User: What surface does this nanobody cover on its target, the C-terminal treble-clef zinc-finger domain of a bacterial elongation factor G-binding protein?

Target: MFRIESEKELLRAFRSRDRKHVELPKGTQLPLFVRNYLSWVDPYGVRVFLVFVAPGGKQATGIAFRRDQQGDPALAPKMCDWCRTSTDAEIGLLTTDVDSKRRVGVNLCLDLRCGERLEAQADRSGRSLQDDTAQLIERMARFASEALGYAPGSDA

Starting nanobody: QVQLVESGGGLVQPGGSLRLSCAASGITFRLYAAGWYRQAPGKQRELVARSYSGGATYYADSVKGRFTISRDNDKSTVYLQMNSLKPEDTAVYYCNIVPLIISGDGEKESWGQGTQVTVSS

Here is the predicted structure of the unmutated complex.
Amino acid sequence: MFRIESEKELLRAFRSRDRKHVELPKGTQLPLFVRNYLSWVDPYGVRVFLVFVAPGGKQATGIAFRRDQQGDPALAPKMCDWCRTSTDAEIGLLTTDVDSKRRVGVNLCLDLRCGERLEAQADRSGRSLQDDTAQLIERMARFASEALGYAPGSDA
Amino acid sequence: QVQLVESGGGLVQPGGSLRLSCAASGITFRLYAAGWYRQAPGKQRELVARSYSGGATYYADSVKGRFTISRDNDKSTVYLQMNSLKPEDTAVYYCNIVPLIISGDGEKESWGQGTQVTVSS
């Protein structure tokens, strides 16, 4: 659990290259109390943002994704690479810039509502919600480190 | 408590039109995306159209040019104008609202009860 006290604090979680895109929906009240991770879709539906604290870290890490809204739904991936849900979820390609020349993508829940899907899965199957949530956060952190160059517990 | 009240479904001939409405209460509507899914018998539910609070819209390829989504934030209502209807549009249409922000504080999407749209060939 962590808090976001202000938009200035929120922006500091993101790399400087991403900050111009970071926009909370109008009417969002601060501070935000975050149980596991914070995500939101921008008011135009083009981007989804993620803020989390890596395991063992103290600073929030922010990632700005674009949502790939193209492609044949019949050919869309059926499983989120992070939460592993495969039913009723809108799964698609989320992309982010590594630098000015490179972009990377992962097949994820397009709205990053992975936590809600993990709850439903735990209710049906008796899986540990706590364990599944910890795995989700670890996969976020691994992506941030391996794809985007974040050091464990560091921020932009 | 969140409530979604849908209206506007029915039986129509191919080439006809229908307008669906969904009024939401119990939420701050501008903090939600609002839209429509449909599900035909034996098929998976699919997103038809979605309206974001900033005015952007999304449409499934199968309905582009025929369907128009709009929203009225002051009335907390989303509309789907369906023109040039085809038999393959026959389905139960569900209103759906999705919080734009997820922080783990119980934010959840909500669904209407569904309204039948039937396009007879």

Model: The binder's CDR3 loop runs along the target strand from Ser39 to Val41, also reaching Arg35 and the helical Arg113. CDR2 covers the target's Pro43 to Gly45 loop, Arg67, Gln69 and Glu90, while CDR1 sits by Gly27. Numbering is sequential along each chain, not an antibody scheme. All structures and binding changes here are computed, not measured.

User: With the starting nanobody as the reference, what's the binding outcome of serine 53 to glycine, valine 98 to methionine and glutamate 109 to isoleucine?

Model: A predicted reduction. In the reference, Ser53 grazes target Pro43, Val98 rests against target Arg113, and Glu109 forms a salt bridge with that arginine. Isoleucine cannot pair charges, which may matter, but the candidate has no reliable pose to check.

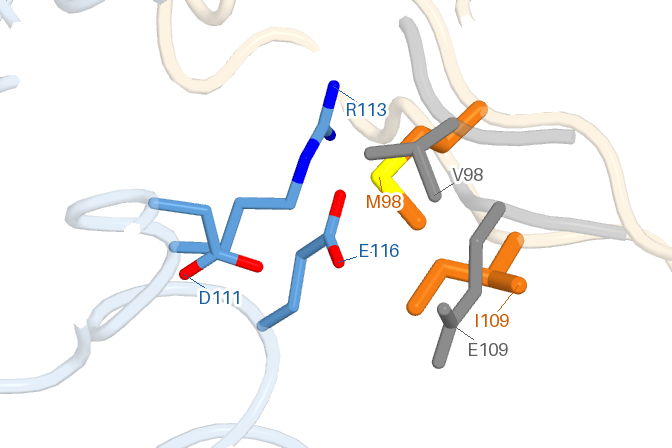
Valine 98 to methionine and glutamate 109 to isoleucine near target Arg113 and Glu116, with old side chains gray, new ones orange and target residues blue. Only one of the repeated predictions is pictured each time, with dashes for its possible hydrogen bonds; only those that persist from model to model count as bonds in the text.

User: Label threonine 28 to isoleucine with arginine 30 to aspartate as gain, loss or neutral for binding.

Model: A predicted gain, and this becomes the reference. In CDR1, Asp30 settles against target Lys26, which Arg30 only skimmed. Putting a negative charge in place of a positive one beside lysine plausibly helps. Ile28 also brushes target Gly27 and Gln29, where threonine had no steady contact, so either mutation could contribute.

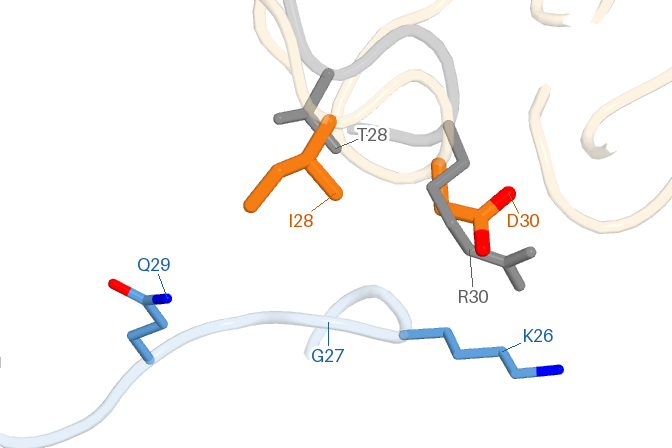
Arginine 30 to aspartate and threonine 28 to isoleucine near target Lys26, Gly27 and Gln29.

User: Is combining alanine 56 to glycine, isoleucine 102 to threonine and glycine 104 to isoleucine likely to harm binding?

Model: No, it is predicted to help, and all three carry forward. Thr102 keeps its backbone bond to target Ser39 and adds a hydrogen bond to that residue's backbone, suggesting a small polar side chain suits the strand. Binder Pro99 newly engages target Arg113. Ile104 grazes target Leu32, Gly56 loosens contact with target Tyr44, and positions 103 and 104 lose their backbone bonds to target Arg35. The credit cannot be divided.

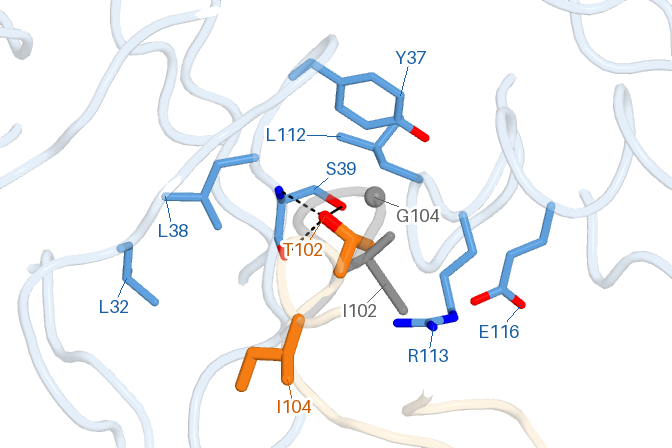
Isoleucine 102 to threonine and glycine 104 to isoleucine near target Leu32, Ser39 and Arg113.

User: What's the outcome of leucine 31 to tryptophan, glycine 56 to tyrosine and serine 103 to glycine?

Model: Binding is predicted to fall. Leu31 lies against target Pro25, Gly27 and Thr28, whereas the bulkier tryptophan shifts to Pro25, Lys26 and Pro43. Tyr56 only skims target Tyr44. Gly103 bonds to the backbone of target Arg35, but Thr102 loses its added bond. No single cause stands out.

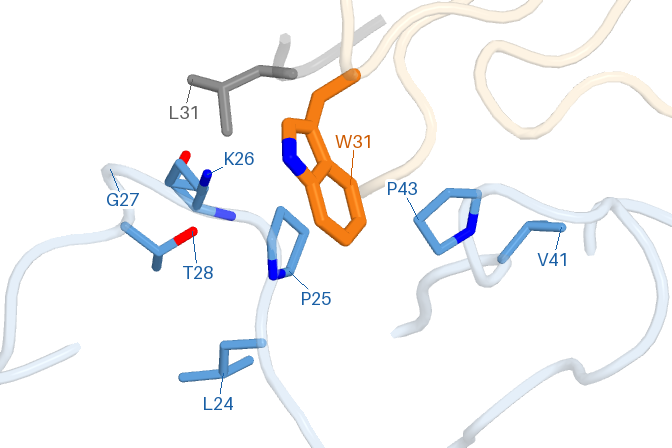
Leucine 31 to tryptophan near target Pro25, Lys26, Gly27, Thr28 and Pro43.

User: Is tyrosine 58 to leucine a gain, a loss or neutral?

Model: A predicted loss. Both CDR2 side chains lie against target Gln69, so the contacts don't explain it. A flat aromatic ring may cover the glutamine better than branched leucine.

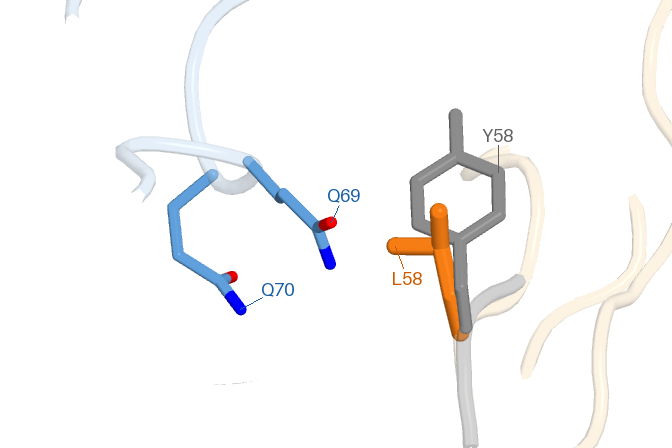
Tyrosine 58 to leucine beside target Gln69 and Gln70.

User: Are serine 53 to phenylalanine, serine 103 to leucine and aspartate 105 to arginine together likely to be harmful?

Model: Yes, a large loss is predicted, with no dependable pose. Both serines make only light contact, Ser53 with target Pro43 and Ser103 around target Leu32 to Val34. Larger groups may not fit, and Arg105 would bring positive charge toward target Arg35.

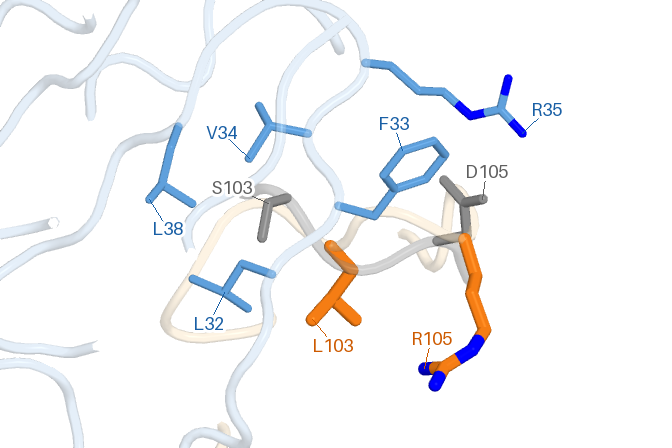
Serine 103 to leucine and aspartate 105 to arginine near target Leu32, Val34 and Arg35.

User: What does serine 53 to histidine do alone?

Model: It sharply reduces predicted binding and leaves the pose uncertain. Serine's faint contact with target Pro43 hardly explains that. Since the glycine and phenylalanine candidates also fare poorly, albeit with other mutations, serine may support the shape of CDR2.

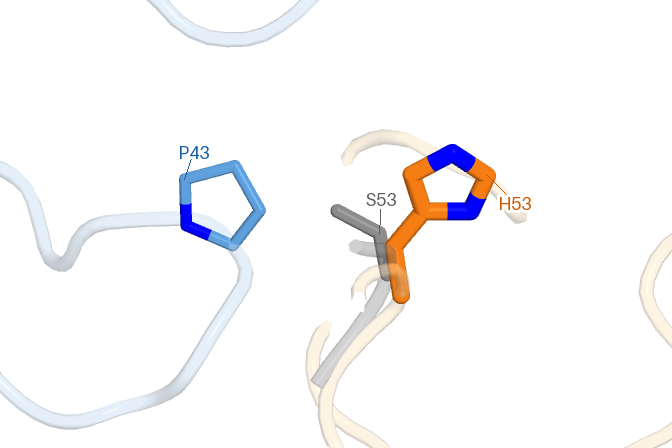
Serine 53 to histidine beside target Pro43.

User: How would you label leucine 31 to serine with arginine 50 to methionine?

Model: A large predicted loss. Ser31 hydrogen-bonds to the backbone of target Lys26 but gives up leucine's packing across that loop. Uncharged Met50 loses the salt bridge to target Glu90 and finds no steady partner. Either could be costly.

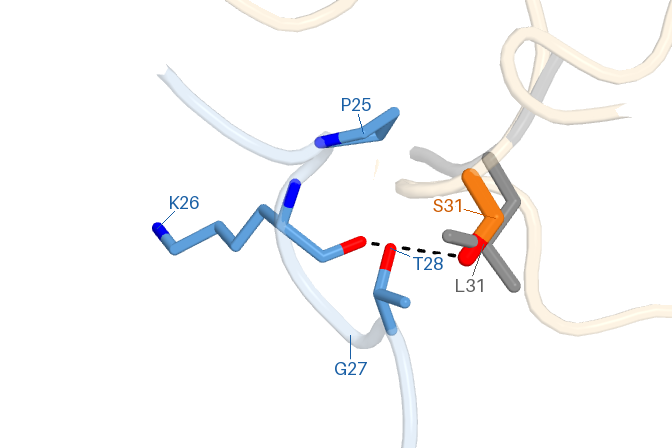
Leucine 31 to serine near target Pro25, Lys26, Gly27 and Thr28.

User: Would aspartate 30 to glutamate, tyrosine 52 to arginine and tyrosine 58 to glycine likely harm binding?

Model: Yes, severely in the prediction, and no clear pose emerges. Tyr52 normally nestles against target Val41, Tyr44 and Gly45 and hydrogen-bonds to Arg67, which might repel an arginine. Gly58 has no side chain to cover target Gln69. Glu30 keeps its charge, making it a less obvious suspect.

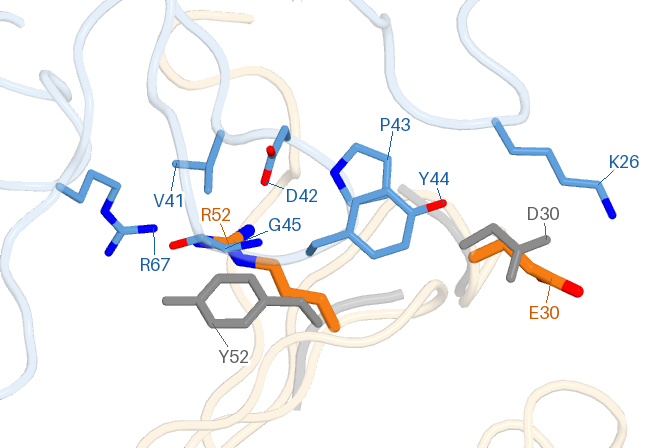
Tyrosine 52 to arginine and aspartate 30 to glutamate, laid onto the reference pose near target Lys26, Tyr44 and Arg67.

User: What's the outcome of aspartate 30 to glutamate, serine 53 to leucine and glycine 54 to asparagine?

Model: A steep predicted reduction, without a trustworthy pose. In the reference, Gly54 hydrogen-bonds to target Pro43, backbone to backbone. Altering it along with Ser53 may distort this turn, though a role for Glu30 cannot be excluded.

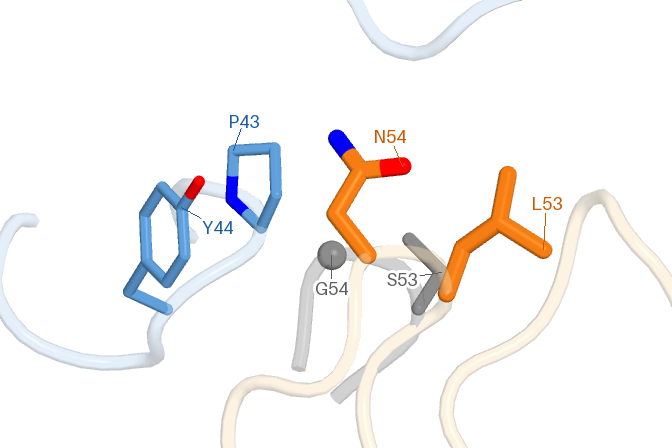
Glycine 54 to asparagine and serine 53 to leucine near target Pro43 and Tyr44.

User: Gain, loss or neutral for arginine 50 to asparagine, tyrosine 52 to phenylalanine and serine 53 to glycine?

Model: Loss, predicted to be large, with the placement unresolved. Asn50 lacks the charge that pairs with target Glu90, and Phe52 lacks the hydroxyl available to target Arg67. CDR2 may need those polar groups, though Ser53 changes too.

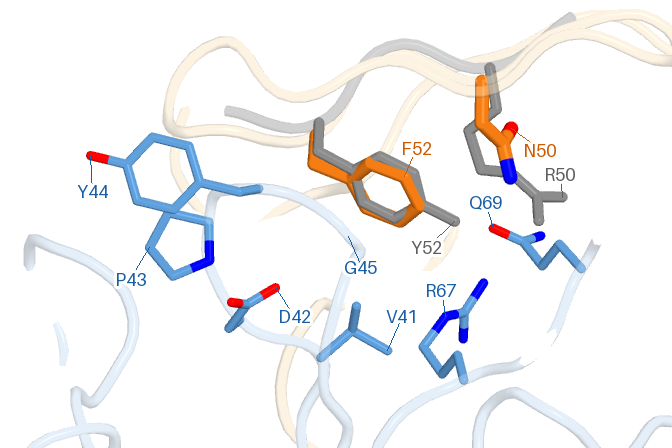
Tyrosine 52 to phenylalanine and arginine 50 to asparagine near target Val41, Tyr44 and Arg67.

User: Is leucine 31 to methionine with isoleucine 101 to glutamine likely to be harmful?

Model: Yes, predicted binding drops heavily, and the pose is unreliable. Ile101 rests on target Leu38 and Trp40, a hydrophobic patch that probably suits polar glutamine poorly. Methionine stays hydrophobic but may fit the target's Pro25 loop differently from leucine.

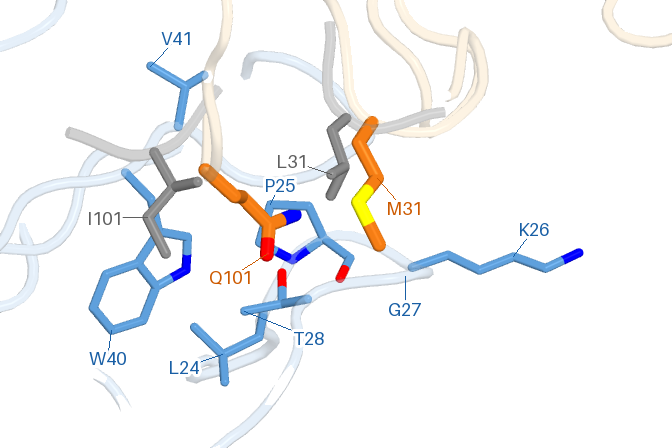
Isoleucine 101 to glutamine and leucine 31 to methionine, laid onto the reference pose near target Pro25, Thr28 and Trp40.

User: What comes of leucine 100 to isoleucine with isoleucine 104 to phenylalanine?

Model: A large predicted reduction, with no convincing pose. Leu100 contacts target Pro25 and bonds to the backbone of Val41, and branching nearer the main chain could upset that fit. Alternatively, phenylalanine may be too bulky near target Leu32.

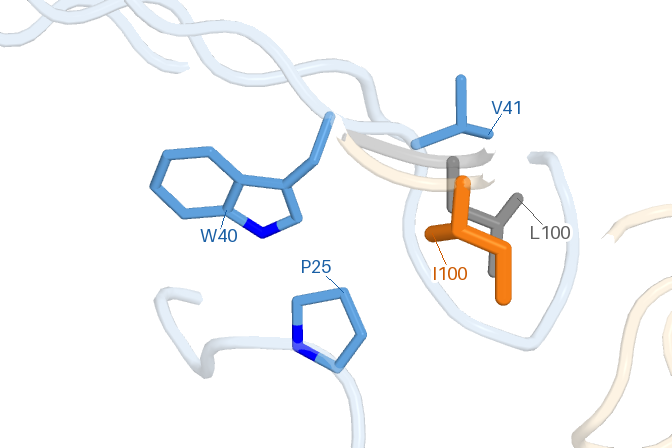
Leucine 100 to isoleucine near target Pro25, Trp40 and Val41.

User: Label the candidate with leucine 31 to asparagine, isoleucine 101 to leucine and aspartate 105 to glutamate.

Model: A heavy predicted loss, again without a settled pose. Asn31 puts a polar group where leucine covers target Pro25, Leu101 changes the shape facing target Trp40, and Glu105 lengthens the acid near target Arg35. Their effects cannot be separated.

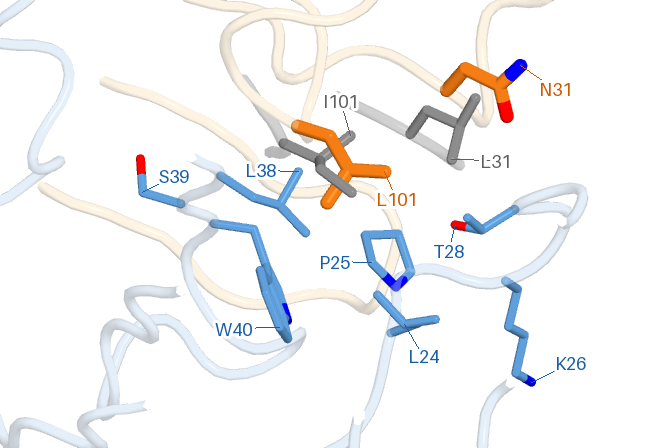
Isoleucine 101 to leucine and leucine 31 to asparagine near target Pro25, Leu38 and Trp40.

User: Is arginine 50 to serine with serine 103 to histidine likely to hurt?

Model: Yes, the predicted loss is large. His103 gains packing on target Tyr37, but Ser50 loses the salt bridge to target Glu90. Every candidate replacing Arg50 fares much worse, which suggests the charge matters, although none changes it alone.

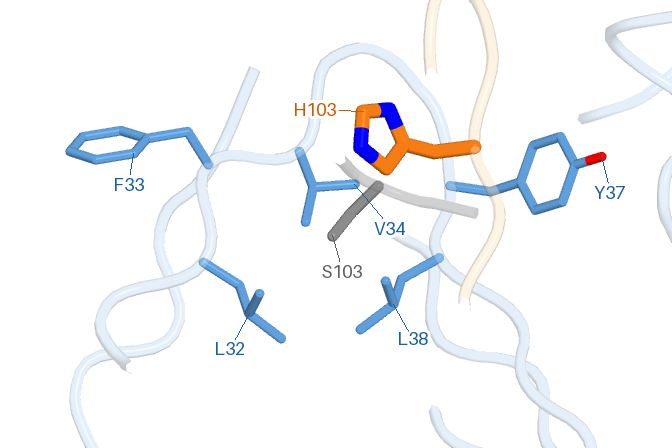
Serine 103 to histidine near target Val34, Tyr37 and Leu38.

User: What's the binding outcome of serine 103 to glycine alone?

Model: A large predicted improvement, making this the reference. Gly103 trades serine's glancing contacts for a backbone hydrogen bond with target Arg35, perhaps because glycine lets CDR3 bend more freely. Binder Ser53 also gains a backbone bond to target Pro43, while Thr102 loses its added bond to Ser39. The earlier loss involving Gly103 therefore probably stems from Trp31, Tyr56 or both.

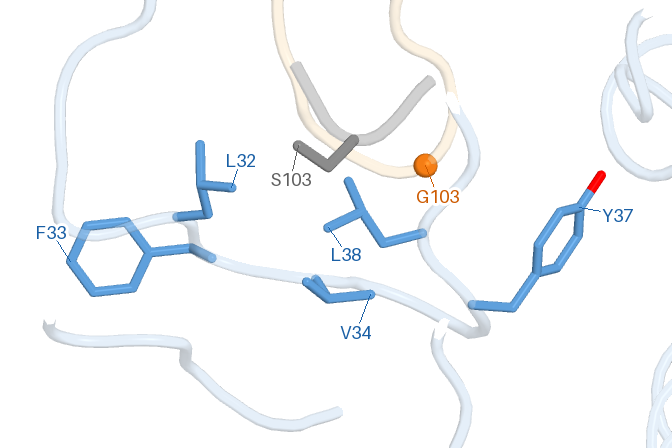
Serine 103 to glycine near target Leu32, Phe33, Val34, Tyr37 and Leu38.

User: And is glycine 54 to isoleucine a gain, a loss or neutral?

Model: A predicted loss. Ile54 keeps the backbone bond to target Pro43 and adds packing on Pro43 and Tyr44, so the contacts don't account for it. The turn may simply prefer glycine's flexibility.

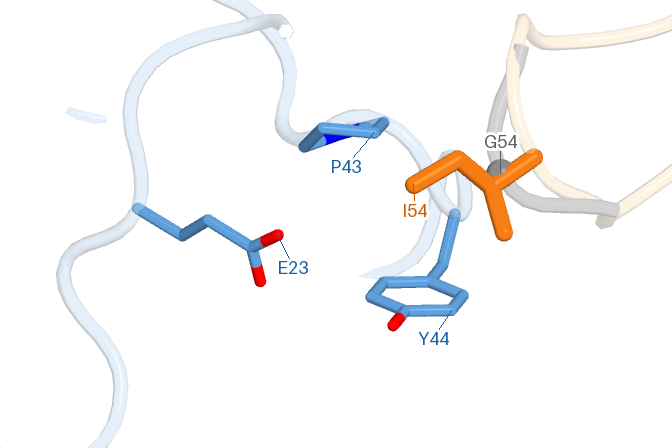
Glycine 54 to isoleucine near target Glu23, Pro43 and Tyr44.

User: Which candidate is best overall?

Model: The one carrying Ile28, Asp30, Gly56, Thr102, Gly103 and Ile104. It is predicted to bind far better than the starting nanobody, with a confidently modelled interface.

Final nanobody: QVQLVESGGGLVQPGGSLRLSCAASGIIFDLYAAGWYRQAPGKQRELVARSYSGGGTYYADSVKGRFTISRDNDKSTVYLQMNSLKPEDTAVYYCNIVPLITGIDGEKESWGQGTQVTVSS

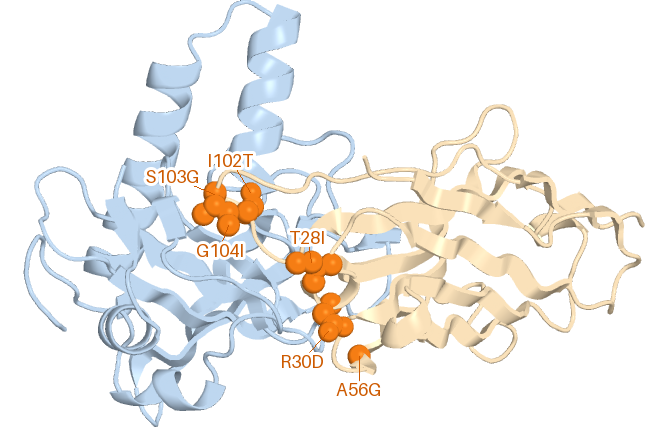
The final complex, with the target pale blue, the binder pale orange and side chains that differ from the start as orange spheres.

User: What does this target want from a binder?

Model: The predictions favor a CDR3 that bonds along the target's backbone, with Leu100 at Val41, Thr102 at Ser39 and a flexible Gly103 at Arg35. They favor hydrophobic binder residues alongside: Leu31 and Ile101 on the target's Pro25 loop, Ile101 also on Trp40, and Ile104 on Leu32 and Val34.

In CDR2, they favor Tyr52 against target Tyr44 and Arg67, Tyr58 on Gln69, and small Ser53 and Gly54 at Pro43. Opposite charges appear to suit the rest, with binder Arg50 facing target Glu90, Asp30 near Lys26, and Asp105 pairing with Arg35.

They disfavor bulk at binder positions 53 and 54 and losing the ring at 58. With less certainty, because the mutations come in groups, they also disfavor removing the charge at 50 or reshaping the hydrophobic side chains at 31, 100 and 101.